Mutating a minibinder against a Lactiplantibacillus bacteriocin immunity protein

The starting design was a helical minibinder of 76 residues that laid its third helix across a largely helical face of a bacteriocin immunity protein from Lactiplantibacillus. Nothing was measured experimentally: all structures and binding effects are computational predictions.

Target sequence: MMKQQQKLARLTTVNQLLEQLNTSVPIEKVEIRKLISQAYATINQPDSVTKRYQQIPDAINELIGQLQVMAVAKKYHFSSEQDQLIANLTTSTNKMFAHGWYGLIAMSGIGK

Starting binder sequence: SEQKNVMLPIVEDFFEKAKYIGDKKKLSDMLVKKYSKELERVGLTKLDVERYIIAVTYLTGGKPELIEPTLDILFQ

Predicted complex (target, then binder):
């Protein structure tokens, strides 16, 4: 059973990566910054550490899916710094929840 | 396009093998190796493969019958 201190530390890591990604995106790129804001709000809305921690896989997988769609559709070109931050979010989420990218497939399909 | 023709079997292979291979990073790396000559020939990178797998998974909801129409749109 994971201790509350571990959950809080993992929340801090994800929130720091989201803040760094948001800072790297120019303020005029409203659509991208909105997606990042939505992920942050989804994770941090619940009033308990455990509930916030439980939001991480869905919120981050949704964000990463939307960003990679924009990239392959050529709606936005990510810098090397932004690509590294996106990779760090993916890796951190995978390590925390033992989900590879299969979590993206399962989570994307379940709610539909 | 030649890039779509290379990406299609890669994504289809990913969706099929993802049913029983849990380590999706390992699966992606295996597929990049398997299709390395074709990827090099059409100028697609490992990062491209990862992006297309994630994007197509998100857009299709994991439904393999939607892979090709989705790639058709993305490569038009």
């Amino acid at each position: 059973m994971m201790k509350q201190q571990q959950k809080l530390a993992r929340l801090t890591t994800v929130n720091q990566l989201l803040e760094q990604l948001n800072t790297s995106v120019p303020i005029e790129k409203v659509e991208i910054r909105k997606l990042i804001s939505q992920a942050y709000a989804t994770i941090n809305q619940p009033d308990s550490v455990t509930k916030r921690y439980q939001q991480i896989p869905d919120a981050i997988n949704e964000l990463i899916g939307q960003l990679q769609v924009m990239a392959v559709a050529k709606k936005y070109h990510f810098s090397s710094e932004q690509d590294q931050l996106i990779a760090n979010l993916t890796t951190s989420t995978n390590k925390m929840f033992a989900h590879g990218w299969y979590g993206l497939i399962a989570m994307s399909g379940i709610g539909k | 396009s030649e890039q779509k023709n290379v990406m299609l079997p890669i994504v289809e292979d990913f969706f099929e093998k993802a049913k029983y291979i849990g380590d999706k990073k390992k699966l992606s790396d295996m597929l990049v190796k398997k299709y390395s000559k074709e990827l090099e020939r059409v100028g697609l990178t490992k990062l491209d493969v990862e992006r297309y797998i994630i994007a197509v998974t998100y857009l299709t909801g994991g439904k393999p019958e939607l892979i090709e129409p989705t790639l058709d749109i993305l490569f038009q």

Along the binder's helix 3, I54, A55, Y58 and L59 covered the target helix bearing G65, Q68 and V69. Binder R51 formed a salt bridge with target D83, and binder Y58 hydrogen-bonded to target E62. Side chains from helices 1, 2 and 3 gathered around target W101. Each round mutated the parent, meaning the best binder up to that point.

Round 1 tried F14R+A55T+Y58F. F14, in helix 1, had touched target W101, A55 had sat against target Q68, V69 and V72, and Y58 had bonded to target E62. With these mutations, binding was predicted to be far poorer. No reliable pose emerged, though a branched threonine may have crowded the space that alanine fitted.

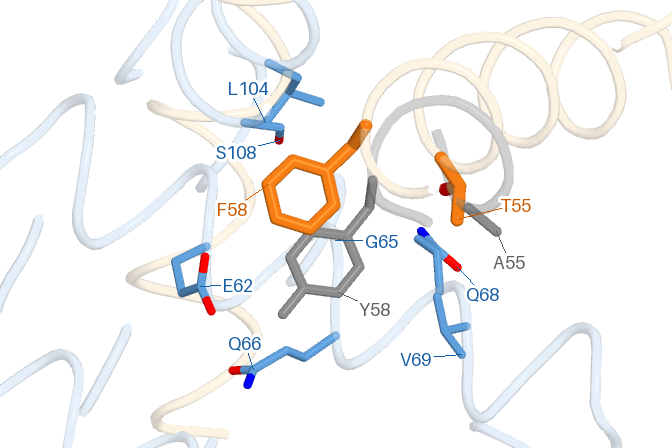
Y58F and A55T are overlaid on the parent's pose near target E62, Q68 and V69, with old side chains gray, new ones orange and target residues blue. Throughout, dashed lines are the polar contacts of just the one model drawn; the text goes by what most predictions agree on, which may be fewer bonds.

Round 2 introduced E50D+Y58F+G61S. E50 had leaned on target W101, Y58 had reached target E62, and loop residue G61 had grazed target G109. Versus the parent, the variant was predicted to bind worse. The binder shifted, D50 lost steady contact, and S61 only brushed target L104 and S108. F58 still lay against the target helix but lacked the hydroxyl for the hydrogen bond, a plausible part of the cost.

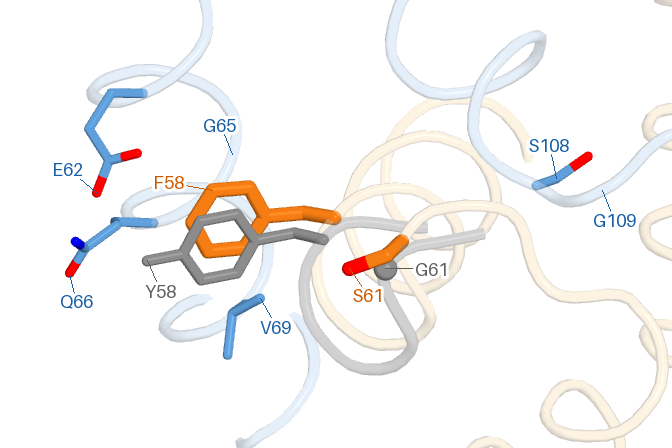
Y58F and G61S are shown with target E62, G65, Q66 and S108.

Round 3 combined K24Q+T57V+Y58G. K24, in helix 2, had met target G100 and W101, T57 had met target I105, and Y58 had covered target E62, G65, Q66 and V69. In the model, the set seemed strongly unfavorable to binding. The complex could not be placed with confidence, perhaps because glycine removed the whole aromatic ring and also tends to weaken a helix.

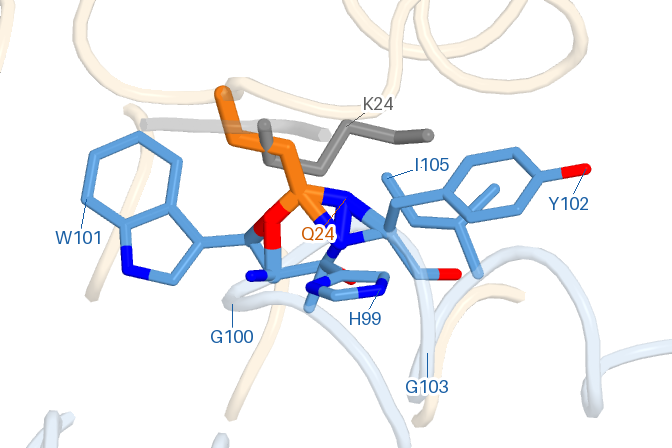
K24Q appears beside target G100, W101 and Y102.

Round 4 made F14Y+R51Q+Y52K, at residues that had contacted target W101, D83 and V72, respectively. Applied to the parent, it was computed to disfavor binding heavily. No dependable pose was found. Glutamine could not have kept the salt bridge, and lysine would be a poor cover for a valine, but neither was tested alone.

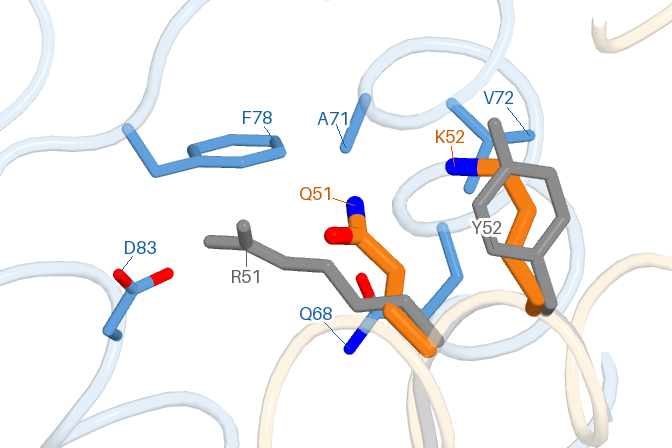
R51Q and Y52K are laid onto the parent's pose near target Q68, V72 and D83.

Round 5 tested R51Q+I54T+A55L. R51 had paired with target D83, I54 had nestled among target I64, Q68 and W101, and A55 had faced target V69 and its neighbors. Predicted binding went down sharply. The pose was unresolved, so the lost charge, the smaller polar residue at 54 and the extra bulk at 55 all remained suspects.

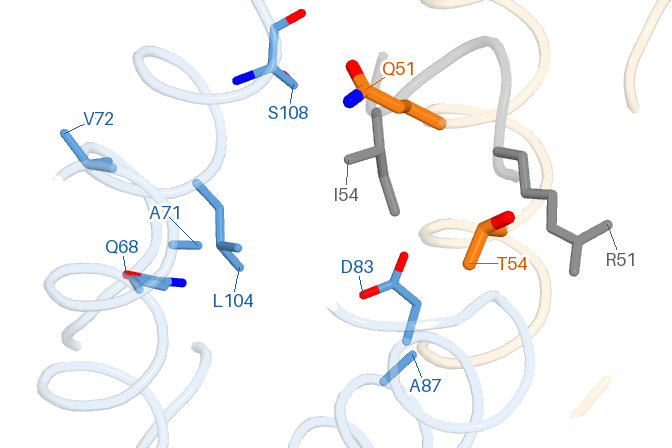
R51Q and I54T are drawn with target Q68, D83 and L104.

Round 6 brought K24H+L47K+I53V. K24 and I53 had both touched target W101, while L47 had skimmed target D83. With these changes, binding was expected to be comparable, and the parent was kept. The binder moved, K47 settled against target D83, and binder positions 14, 24, 50 and 53 let go of target W101. A lysine beside an acid may have offset those losses.

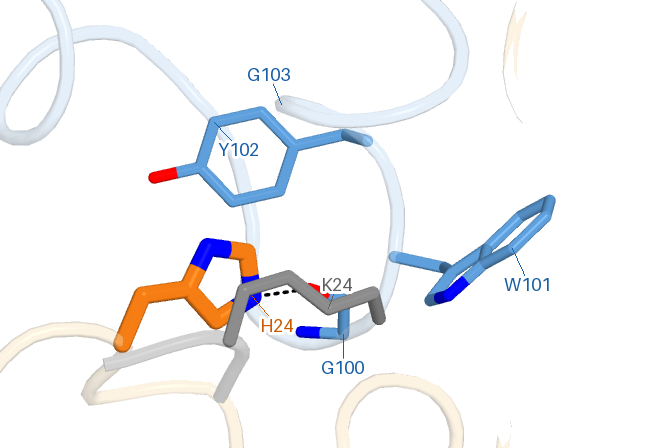
K24H is shown near target G100, W101 and G103.

Round 7 tried K26E+S28Q+G61K. In helix 2, K26 had made no lasting contact and S28 had rested on target W101, while G61 had lain at the edge of target G109. Versus the parent, this variant was predicted to bind better, and it became the new parent. In a shifted pose, Q28 hydrogen-bonded to target Y102 and binder T57 gained target W101. Neither E26 nor K61 held a steady contact, so glutamine's longer reach was the most visible explanation, although it was not isolated.

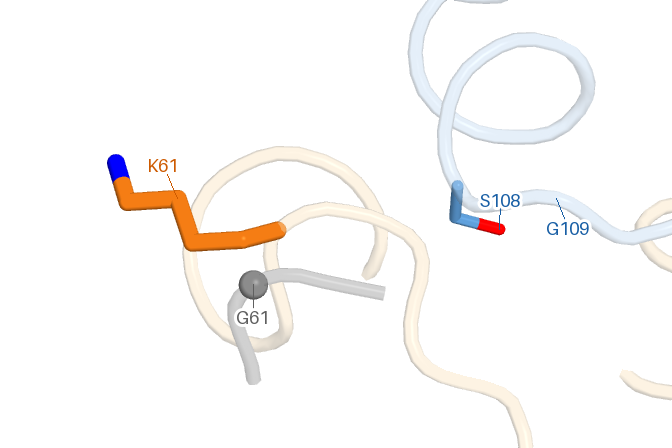
G61K is shown with target S108 and G109.

Round 8 introduced L47V+R51K+L59F. L47 had lightly touched target D83, R51 had bridged to that acid while lying on target Q68 and A71, and L59 had covered target V69. The combination seemed very unfavorable to modelled binding. V47 stayed marginal, K51 kept the salt bridge but lost target A71, and F59 came away from target V69. Keeping the charge was apparently not enough when side-chain shapes changed.

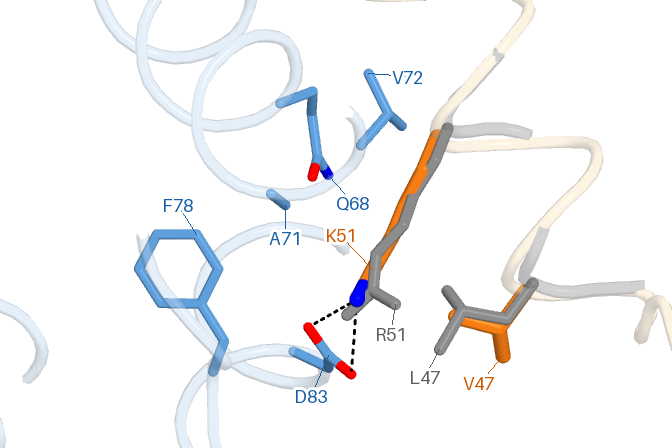
R51K and L47V appear with target Q68, A71 and D83.

Round 9 combined Q28L+R51L+L74F. Q28 had bonded to target Y102, R51 had paired with target D83, and L74, in helix 4, had touched target V72. Applied to the parent, these mutations greatly disfavored predicted binding. No trustworthy pose resulted, possibly because leucine could replace neither polar interaction.

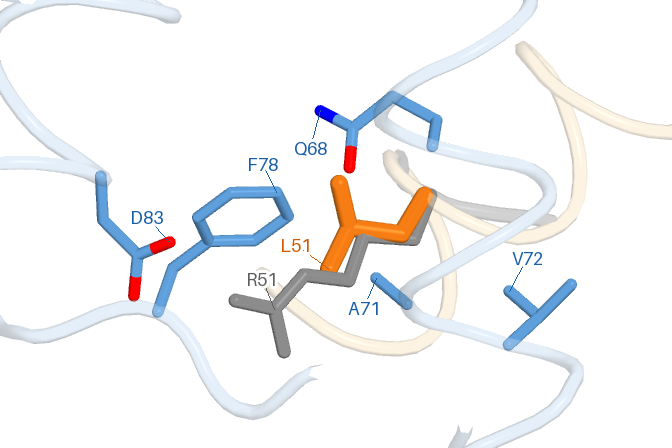
R51L is superimposed on the parent's pose near target Q68, A71 and D83.

Round 10 made E12Q+F14Y+E50Q. In this parent, E12 and E50 had no stable target partners, and F14 lay on target Y102 and I105. Computed binding went up, and all three mutations were carried forward. As the pose shifted, Y14 hydrogen-bonded to the backbone of target L104, Q50 approached target G109 and I110, and Q12 stayed free. Binder R51 gained a hydrogen bond to target Q68, and binder K61 met target W101. The new hydroxyl probably helped, although it had not rescued the combination in round 4.

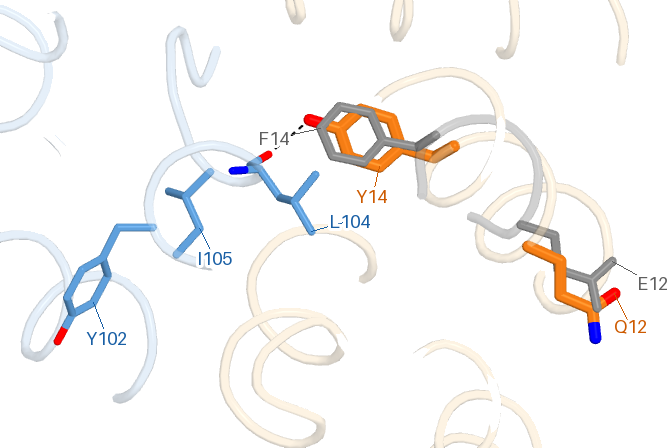
F14Y and E12Q are drawn with target Y102, L104 and I105.

Round 11 tested Q50K+Y52N+L59N. Q50 had brushed target G109 and I110, while Y52 and L59 had covered target V72 and V69. With this set, binding was expected to be much poorer. The model gave no convincing pose, and short polar asparagines were probably ill suited to the greasy valines.

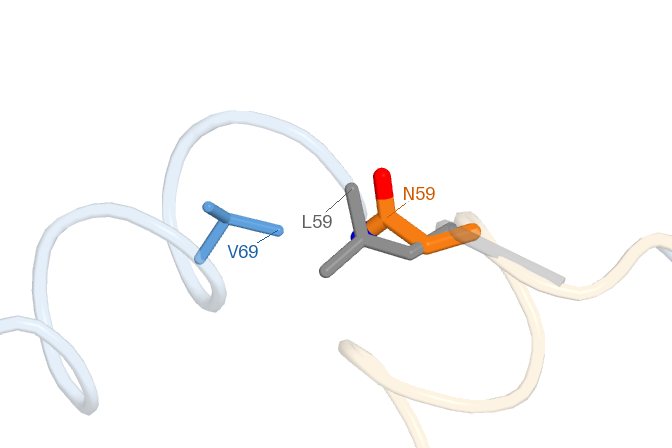
L59N is overlaid on the parent's pose beside target V69.

Round 12 tried L59M alone, where leucine had rested on target V69. Versus the parent, it was predicted to bind better, and it was adopted. M59 kept that contact, and binder K24 picked up target S108. Methionine is hydrophobic but unbranched and flexible, so it may have fitted the valine more comfortably than leucine, rigid phenylalanine or polar asparagine.

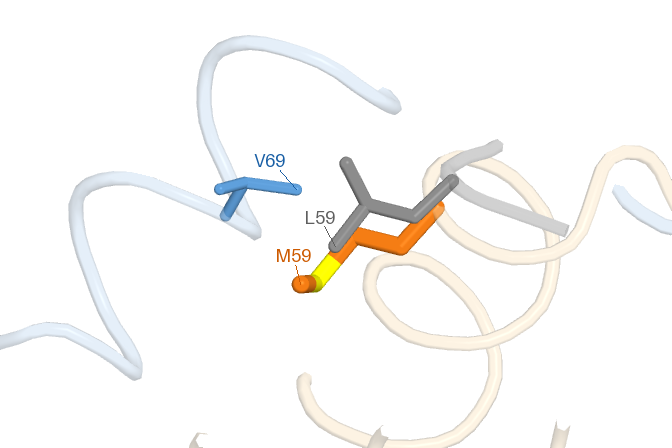
L59M is shown against target V69.

Round 13 introduced Y14F+Y58F+K61R. Y14 had bonded to the backbone of target L104, Y58 had bonded to target E62, and K61 had lain on target W101. In the prediction, the set seemed unfavorable to binding. Both hydrogen bonds vanished and F14 kept only glancing contact, while F58 and R61 remained seated. This suggested that one or both hydroxyls mattered.

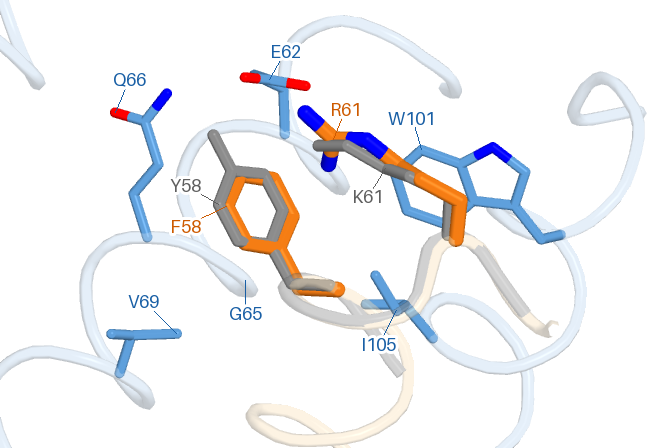
Y58F and K61R appear with target E62, V69, W101 and I105.

Round 14 made the single mutation Y52A, at a ring that had leaned on target V72. Applied to the parent, it was computed to disfavor binding severely. A52 scarcely reached the valine. Binder F75 gained target V72 and binder T57 gained target W101, but helix 2 lost contacts with target M107 and S108. The large ring may therefore have helped seat the whole binder.

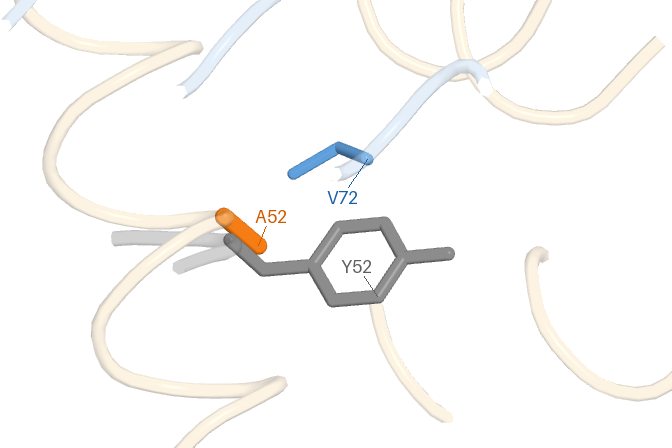
Y52A is shown beside target V72.

Round 15 combined R41K+Q50R+K61G. R41 had made no steady contact, Q50 had by now settled on target G109 and I110 and bonded to the backbone of target G111, and K61 had touched target W101. Predicted binding fell steeply. None of the new residues held the target, and in the shifted pose binder Y14 and K25 lost their bonds to the backbone of target L104 and M107. Arginine may have been too large for the site at 50, and glycine offered the tryptophan no side chain.

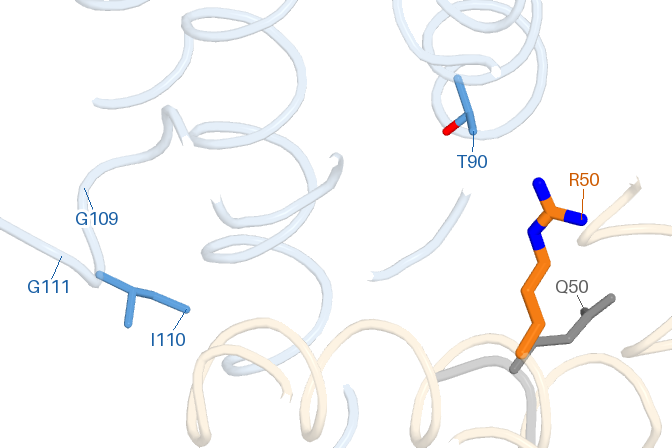
Q50R is drawn with target G109, I110 and G111.

Round 16 tested G22A+Q50L+Y58E. Loop residue G22 had grazed target M107, Q50 had bonded to target G111, and Y58 had spanned target E62, V69 and W101. With these mutations, binding was predicted to be far poorer. No pose could be trusted, but leucine could not make glutamine's side-chain hydrogen bond, and E58 would probably have repelled target E62.

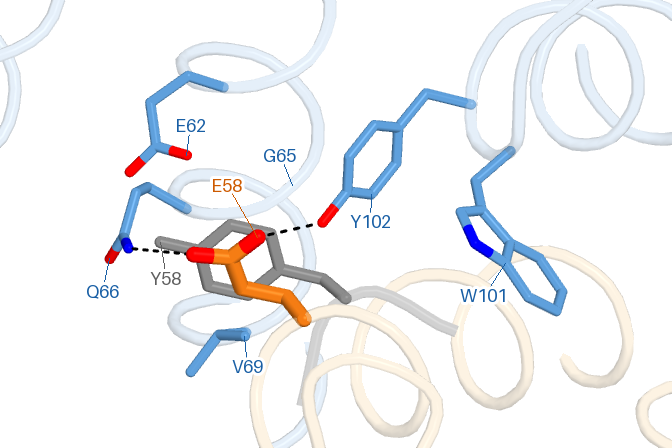
Y58E is shown with target E62, G65, V69 and W101.

The best design was the one from round 12, carrying E12Q+F14Y+K26E+S28Q+E50Q+L59M+G61K. It was predicted to bind far better than the start, with a confidently modelled interface.

Final binder sequence: SEQKNVMLPIVQDYFEKAKYIGDKKELQDMLVKKYSKELERVGLTKLDVQRYIIAVTYMTKGKPELIEPTLDILFQ

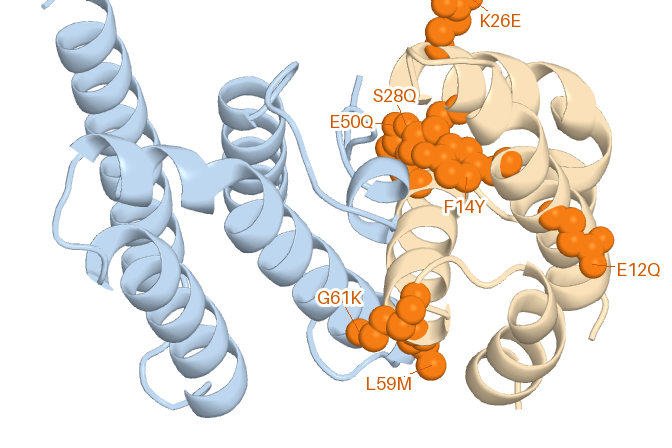
The final complex is shown with the target pale blue, the binder pale orange and side chains that differ from the start as orange spheres.

The predictions favored a binder anchored by helix 3. That meant arginine at 51 for target D83 and Q68, a large ring at 52 for target V72, hydrophobic I54 and small A55 against the target helix, tyrosine at 58 for target E62, and methionine at 59 for target V69. Only positions 52 and 59 were tested singly, so the other preferences were inferred from contacts and combined mutations.

They also favored a hold on the target's C-terminal stretch, with binder Y14, K25 and Q50 hydrogen-bonding to its backbone, binder Q28 against target S108, and binder K61 on target W101. They argued against shrinking residue 52, replacing R51, enlarging A55, removing the hydroxyl or ring at 58, placing an aromatic or short polar residue at 59, or exchanging Q50 for a basic or hydrophobic side chain.